Side-chain swaps in a minibinder against a PA2169 family four-helix-bundle protein

The surface covered by this binder is a stretch of neighbouring helices on a PA2169 family four-helix-bundle protein from Erysipelotrichaceae. It presents methionine, leucine and phenylalanine side chains, interspersed with lysines and glutamines. The binder is a minibinder of 69 residues.

Target sequence: MSECAKALNQLLKGTHMGATLFEDLEVKVKDEKLKQLIDDCLKRLRKHEELLSHHVEQMQEAPSEDGGFFGAISELGAMMRQAVLDDEQDLVQECMKYMESAIKALNQFEQKQLIMEPMVQRSLYYMRDDYMIIYHSFHQYALLHAN

Starting binder sequence: SGGEVMAGLTEEQSRFVARKLVEKFPDADPEEFLESVAWVLVAVEGRSPLEPLTPEEAEYFLRLFEEAR

Structure prediction before any mutation:
Amino acid sequence: MSECAKALNQLLKGTHMGATLFEDLEVKVKDEKLKQLIDDCLKRLRKHEELLSHHVEQMQEAPSEDGGFFGAISELGAMMRQAVLDDEQDLVQECMKYMESAIKALNQFEQKQLIMEPMVQRSLYYMRDDYMIIYHSFHQYALLHAN
Amino acid sequence: SGGEVMAGLTEEQSRFVARKLVEKFPDADPEEFLESVAWVLVAVEGRSPLEPLTPEEAEYFLRLFEEAR
């Protein structure tokens, strides 16, 4: 597997993790505004999964799949915090933490300066713009509901 | 976070992670275990999924893997 395909698959795995995380958080959220923000984020992450899977397939490689692995990882993460994530402030902080990791991944991917098809690069820029918009939305929520 | 032992986790947190991963994935080999640790760090610490474990981190968690098996 090429270095590019490996990195795209790692991004795809991170996107599967995000979708699982936001699905789990959405169940716990009581505030309709935050629930809508999470739902909007899920829709964008599902599109990112499709884009990344397509590019990996175009490289003649198998896209990484989610076999319930990230559900187990998410549950373990929650246990380690020893806090019940019931407060909307705690929940939005988890959302922002994921967005930070996703943005870091795209920045590190860009720093690798891998050779890739122009359409792959355009998809990554599109995803980065989405992550920045989503992060801003969660951050605005956190600031306006800081209680 | 200042004062943490390894990869942003205390030693007790690291042992907890290792025990739970072995319990959840009893058939995992050392490489699969380390991949799971990396994803836990992504989930808990916000580490990038493109950031590999350092050799020092890998050696540390492999010791915990053997203890938990």

The binder's first helix lies against target A72, L76, M79 and M80. Its second helix reaches from target K13 and M17 across F69, F70 and I73 to M80 and K97. The loop after that helix meets target Q10, L11, K104, A105, Q108 and F109.

All structures and outcomes here are computed, not measured. Each mutant is made from the baseline, the best design up to that point, and is compared with it.

The first mutant swaps L to F at position 21 and V to L at position 44, and the computed result is weaker binding. In the baseline, binder L21 on the first helix rests on target L76, while V44 on the second touches target G77 and M80 and makes a backbone hydrogen bond to K97. The mutant cannot be placed reliably on the target. Larger side chains may crowd these sites, but the pair does not show which swap is responsible.

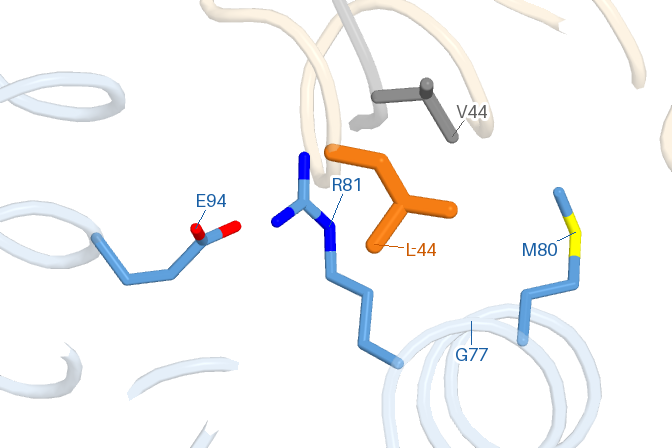
V to L at position 44 near target G77, M80 and R81, with the old side chain gray, the new one orange and target residues blue, as in all close-ups. In every panel, a dashed line is a polar contact in that particular model; only those that persist from model to model count as bonds in the text.

Swapping L to R at position 50 seems to hurt predicted binding badly. Binder L50, in the loop after the second helix, nestles among target Q10, L11, A105, Q108 and F109. With arginine, no dependable arrangement of the complex emerges. The likely difficulty is that a charged group must shed water to enter this largely nonpolar pocket and gains little in return.

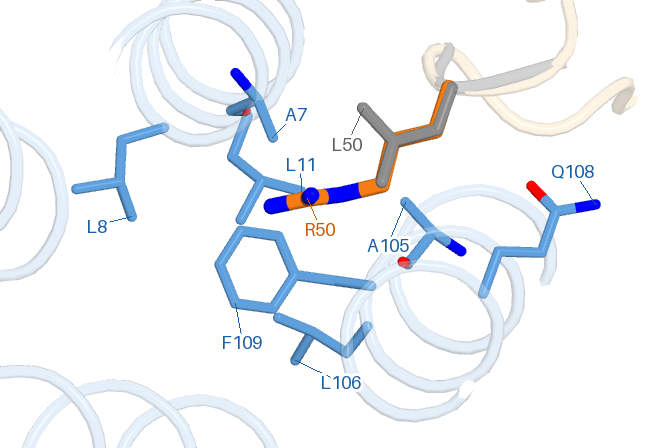
L to R at position 50, laid onto the earlier design's pose, among target L11, A105, Q108 and F109.

With K changed to S at position 20, the binder is predicted to hold the target about as before. Both side chains touch target L76 from the first helix, so the lysine's length and charge appear dispensable. Elsewhere, backbone hydrogen bonds form to target R81 and S101, while binder L9 leaves target M80. The starting design remains the baseline.

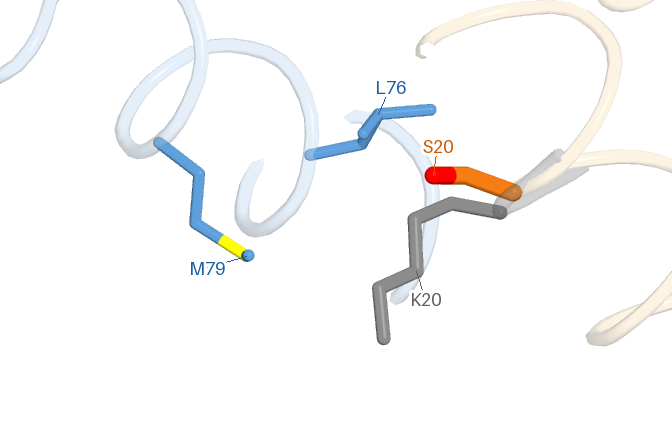
K to S at position 20, beside target L76 and M79.

Where E becomes D at position 45, modelled affinity is essentially preserved. This second-helix residue only grazes target K97 in either form. Shortening it by a methylene group keeps the charge and evidently disturbs little. The swap is not carried forward.

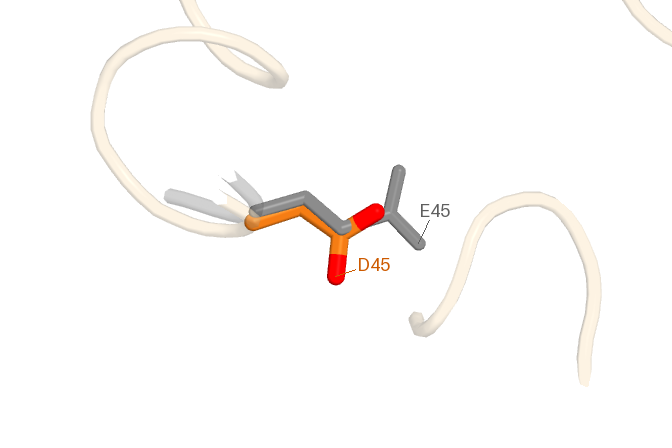
E to D at position 45, with no target residue close enough to be drawn.

For L to F at position 50, the predicted verdict is improved binding. Phenylalanine keeps all of leucine's partners and also reaches target A7 and K112, although binder S48 stops leaning on target K104. The broad nonpolar ring probably fills the pocket more completely, and even a lysine offers it hydrocarbon surface along the stem of its side chain. This mutant becomes the baseline.

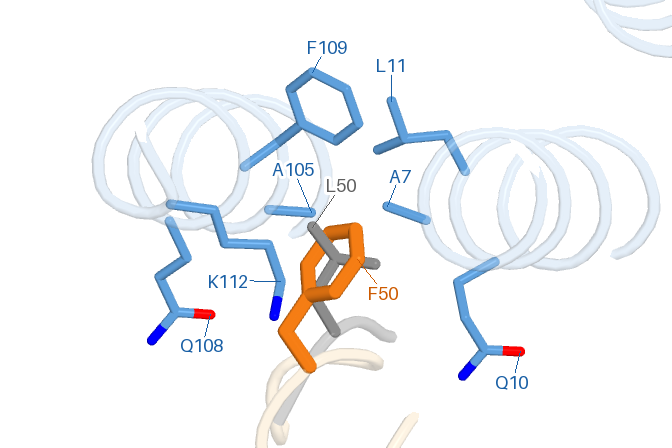
L to F at position 50, among target A7, Q10, L11, A105, Q108, F109 and K112.

The next mutant pairs G to E at position 3 with A to V at position 43, and is computed to bind more tightly. Binder position 3, in a loop, has no lasting contact either way. On the second helix, V43 keeps alanine's contact with target M17, reaches the target's own L21 and gains a backbone hydrogen bond to target R81, while binder V42 leaves M17. Fuller packing by valine is the plausible cause, though neither swap is tested alone. Both enter the baseline.

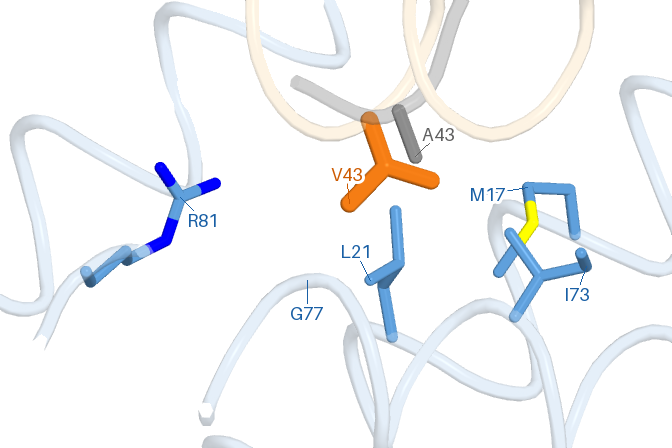
A to V at position 43, near target M17, L21 and R81.

Changing F to Y at position 16 together with E to N at position 35 appears to do great harm to modelled binding. On the first helix, binder Y16 keeps target L76 and M80 but loses M79. On the second, the salt bridge from binder E35 to target K13 gives way to a hydrogen bond and packing from N35. The binder shifts, and its S48 loses a hydrogen bond to target Q108. A neutral amide may be a poor substitute for the charge pair, but either swap could contribute.

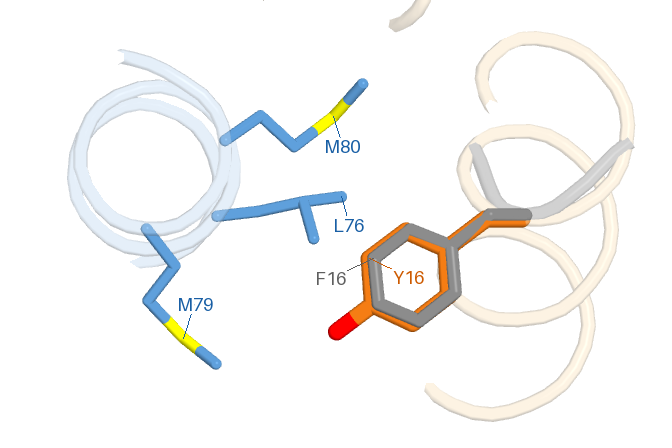
F to Y at position 16, with the old binder laid onto the new pose, beside target L76, M79 and M80.

Once F is swapped to K at position 50, the binder is expected to hold the target far more loosely. The ring that spans the pocket from target A7 to K112 is gone, and the mutant has no trustworthy placement. As with arginine, a flexible, positively charged side chain seems ill suited to the space beside target L11 and F109.

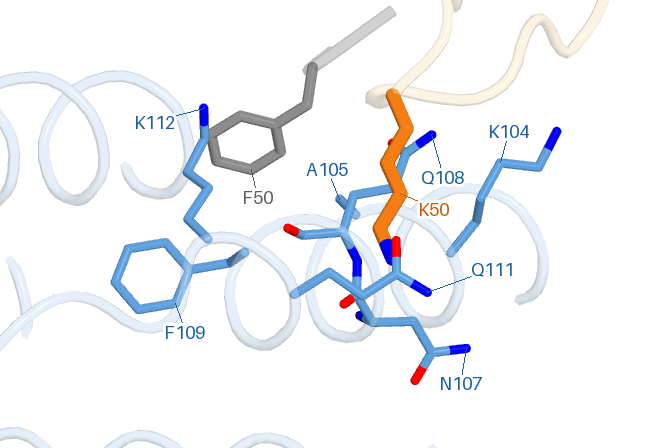
F to K at position 50, laid onto the earlier design's pose, near target A105, Q108, F109 and K112.

Where E becomes L at position 35 and V becomes E at position 40, predicted affinity falls steeply. In the baseline, binder E35 pairs with target K13, and binder V40, on the same helix, sits against target I73 and L76. The mutant's position on the target is uncertain. It removes a charge that has a partner and introduces one among nonpolar neighbours, and either could be costly.

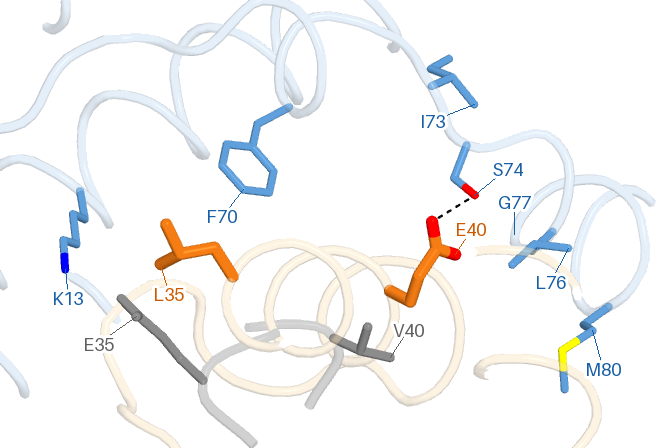
V to E at position 40 and E to L at position 35, with target K13, I73 and L76.

For E to W at position 45, the computed verdict is worsened binding. Neither side chain holds a steady contact with the target, so direct contacts do not explain the result. Elsewhere, binder W39 loses target F70 and I73, and binder Q13 gains target M80 as L9 leaves it. The bulky ring may act indirectly, in a way the small aspartate does not.

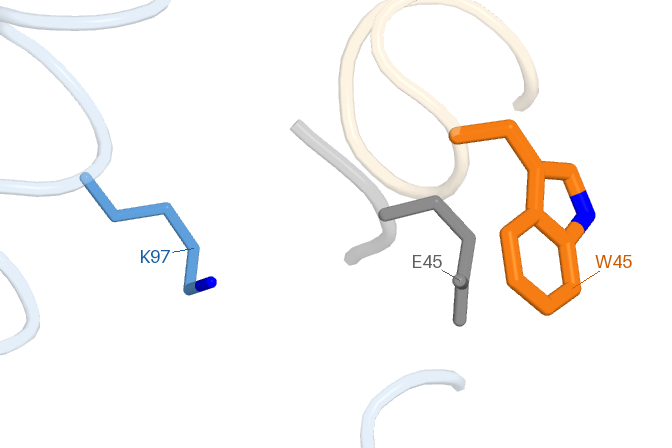
E to W at position 45, near target K97.

Swapping V to F at position 43 gives weaker computed binding. Phenylalanine keeps valine's contacts with target M17, L21 and R81 and adds S74 and G77, while binder V42 regains target M17. More contact is therefore no guarantee of a better fit. The ring may simply be too large for a gap between helices that accommodates valine.

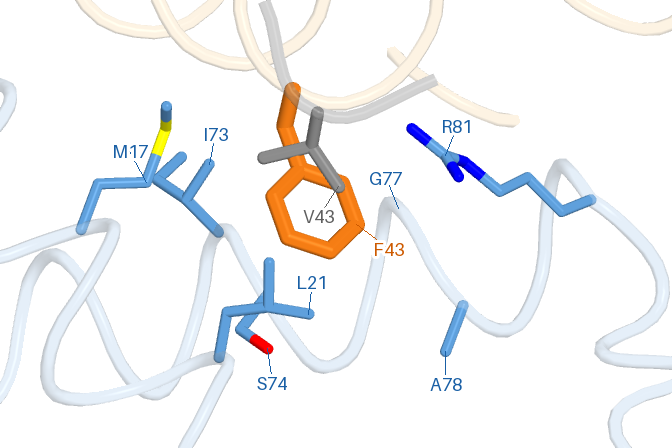
V to F at position 43, among target M17, L21, S74, G77 and R81.

The combination of F to Y at position 25 and R to Q at position 47 seems to hurt predicted binding severely. Binder F25, in the loop after the first helix, lies on target F69 and A72, while R47, in the loop after the second, has a backbone hydrogen bond to target S101. No reliable complex is obtained for the mutant. A hydroxyl on a nonpolar patch is a reasonable suspect, since a backbone bond need not depend on the side chain, but the effects are not separated.

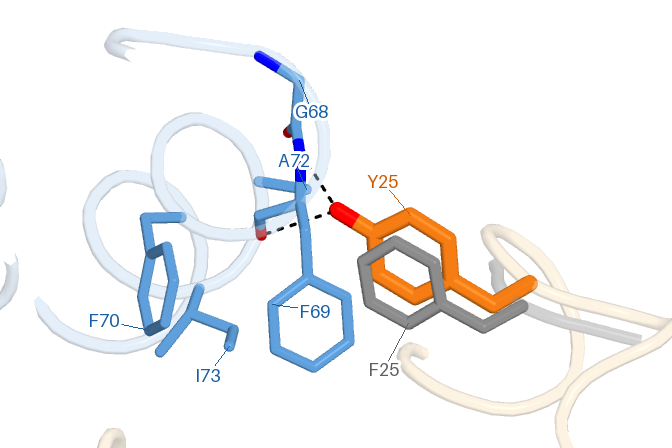
F to Y at position 25, near target F69, A72 and I73.

With L changed to F at position 21, this time alone, the binder is modelled as gripping far more loosely. The residue moves from target L76 to F69, and the binder shifts with it: its V17 and K20 also meet F69, and its F16 and V17 lose target M80. The ring apparently cannot take leucine's place without displacing the first helix. The same swap that suits position 50 is costly here.

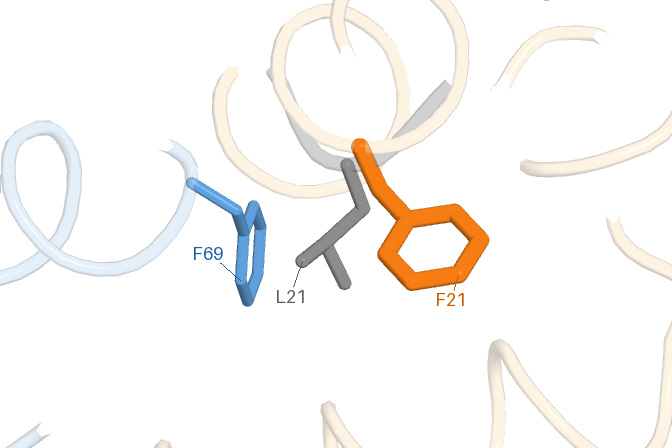
L to F at position 21, with the old binder laid onto the new pose, beside target F69.

Where F becomes Y at position 16 and E becomes R at position 35, expected affinity drops sharply. Binder Y16 retains target L76, M79 and M80, but R35 finds no stable partner, and binder F25 loses target A72. Suspicion falls on position 35, where a positive charge replaces the negative one that attracts target K13.

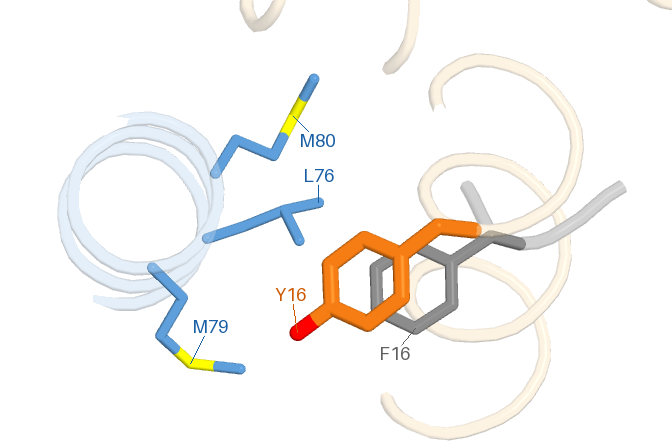
F to Y at position 16, beside target L76, M79 and M80.

For Q to N at position 13 with E to Q at position 35, the predicted verdict is much worsened binding. On the first helix, binder N13 settles against target M80, which Q13 only brushes. Binder Q35 lets go of target K13. Glutamine has nearly the shape of glutamate without its charge, which again suggests that the salt bridge matters, although a second swap is present.

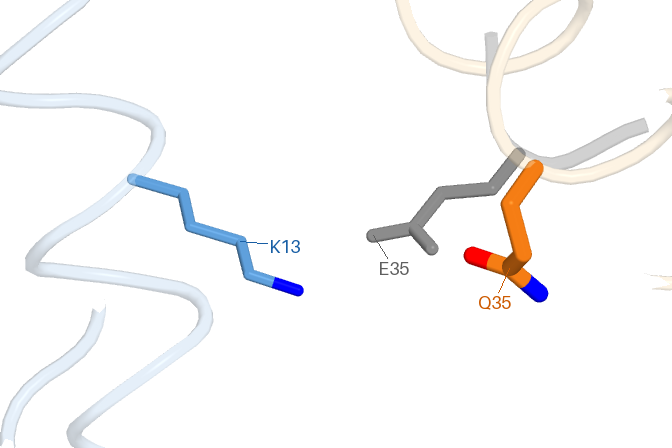
E to Q at position 35, near target K13.

Pairing F to Y at position 16 with R to Q at position 47 leaves computed binding about unaltered. Binder Y16 keeps target L76, M79 and M80. The backbone hydrogen bond to target S101 passes from binder position 47 to G46, and the one from binder V43 to target R81 is lost. Unless the swaps offset each other, both are tolerated, which points to positions 35 and 25 in the earlier pairs containing them. Neither is kept.

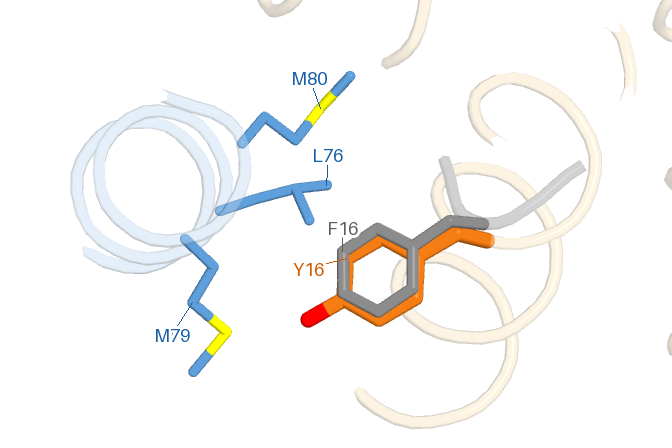
F to Y at position 16, with target L76, M79 and M80.

The change from V to Q at position 44 seems to hurt modelled binding. Glutamine still touches target M80, as binder Q13 now does, but the backbone hydrogen bond to target K97 disappears. A compact side chain may seat this part of the helix better than a longer one, a reading that also fits the earlier mutant with leucine here.

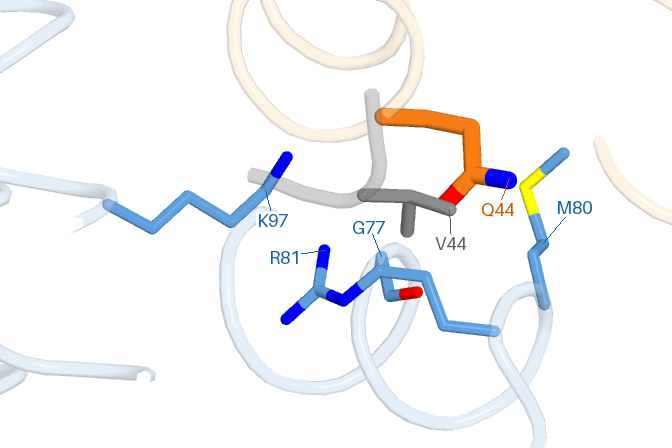
V to Q at position 44, among target G77, M80, R81 and K97.

Once L is swapped to I at position 21 and W to V at position 39, the binder is predicted to attach much more loosely. Binder W39, on the second helix, spreads over target K13, G14, M17, F69, F70 and I73. Valine gains S74 but gives up K13, G14 and F69. Binder I21 only skims target I73 and L76, and the binder as a whole shifts. Losing the broad indole ring is probably costly, though position 21 is also sensitive.

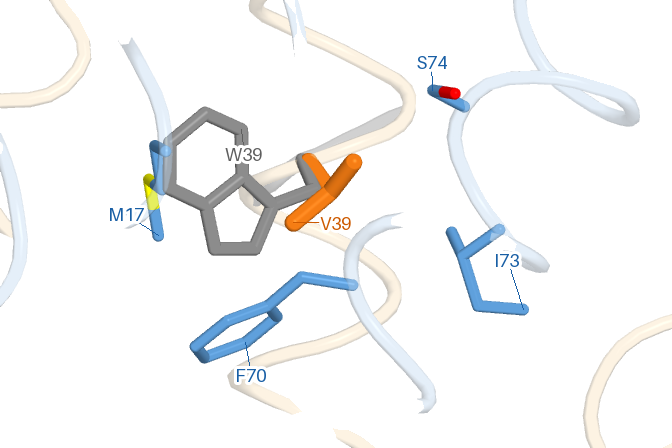
W to V at position 39, with the old binder laid onto the new pose, near target M17, F70, I73 and S74.

Where R becomes W at position 47 and P becomes E at position 52, predicted affinity climbs steeply. The direct contacts of these loop residues do not account for it: W47 merely brushes target S101 and K104, and position 52 has no steady partner before or after. Elsewhere, binder S48 gains target A105 and binder Q13 gains target M80. Binder G46 takes over the backbone hydrogen bond to target S101, but it also does so alongside Q47, without net benefit. The loop may settle more favorably, through either swap or both. Both are kept.

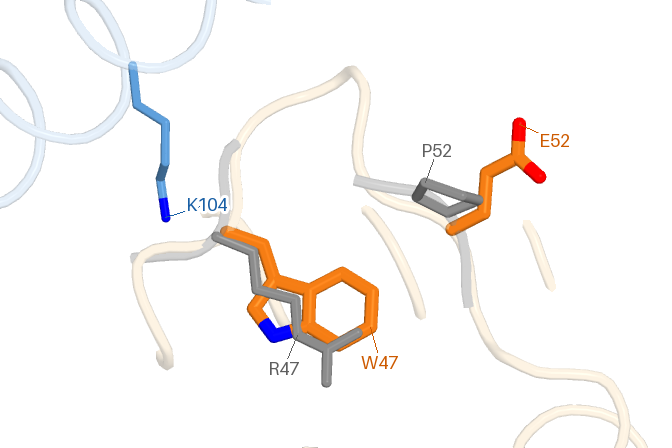
R to W at position 47 and P to E at position 52, with target K104.

This mutant is the best design overall. It is predicted to bind far better than the start, with a confidently modelled interface, and carries G to E at position 3, A to V at 43, R to W at 47, L to F at 50 and P to E at 52.

Final binder sequence: SGEEVMAGLTEEQSRFVARKLVEKFPDADPEEFLESVAWVLVVVEGWSPFEELTPEEAEYFLRLFEEAR

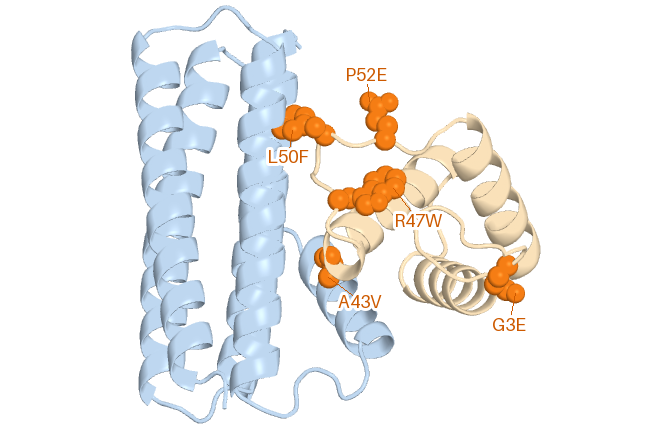
The whole final complex, with the target pale blue, the binder pale orange and the side chains that differ from the start as orange spheres.

Against this target, the predictions favor nonpolar side chains sized to their sites. Binder position 50 does best with phenylalanine in the pocket around target L11, A105 and F109. On the second helix, the favored set is a broad tryptophan at 39 and compact valines at 40, 43 and 44, together covering target M17, F69, I73, L76 and M80. Leucine at binder position 21 and aromatic rings at 16 and 25 complete the cover of the target surface from F69 to M80. The evidence for positions 16, 25, 39 and 40 comes only from paired swaps.

Among polar contacts, the predictions favor glutamate at binder position 35 opposite target K13, since every mutant lacking it fares far worse, though each has a second swap. They also favor W47 and E52 as a pair, in a loop where binder G46, S48 and P49 form hydrogen bonds to the target and E51 forms a salt bridge with target K104. Serine at binder position 20 and aspartate at 45 appear tolerated. The predictions argue against positive charge at 50, phenylalanine at 21 or 43, longer side chains at 44 and tryptophan at 45, and less certainly against a charge at 40 or a hydroxyl at 25.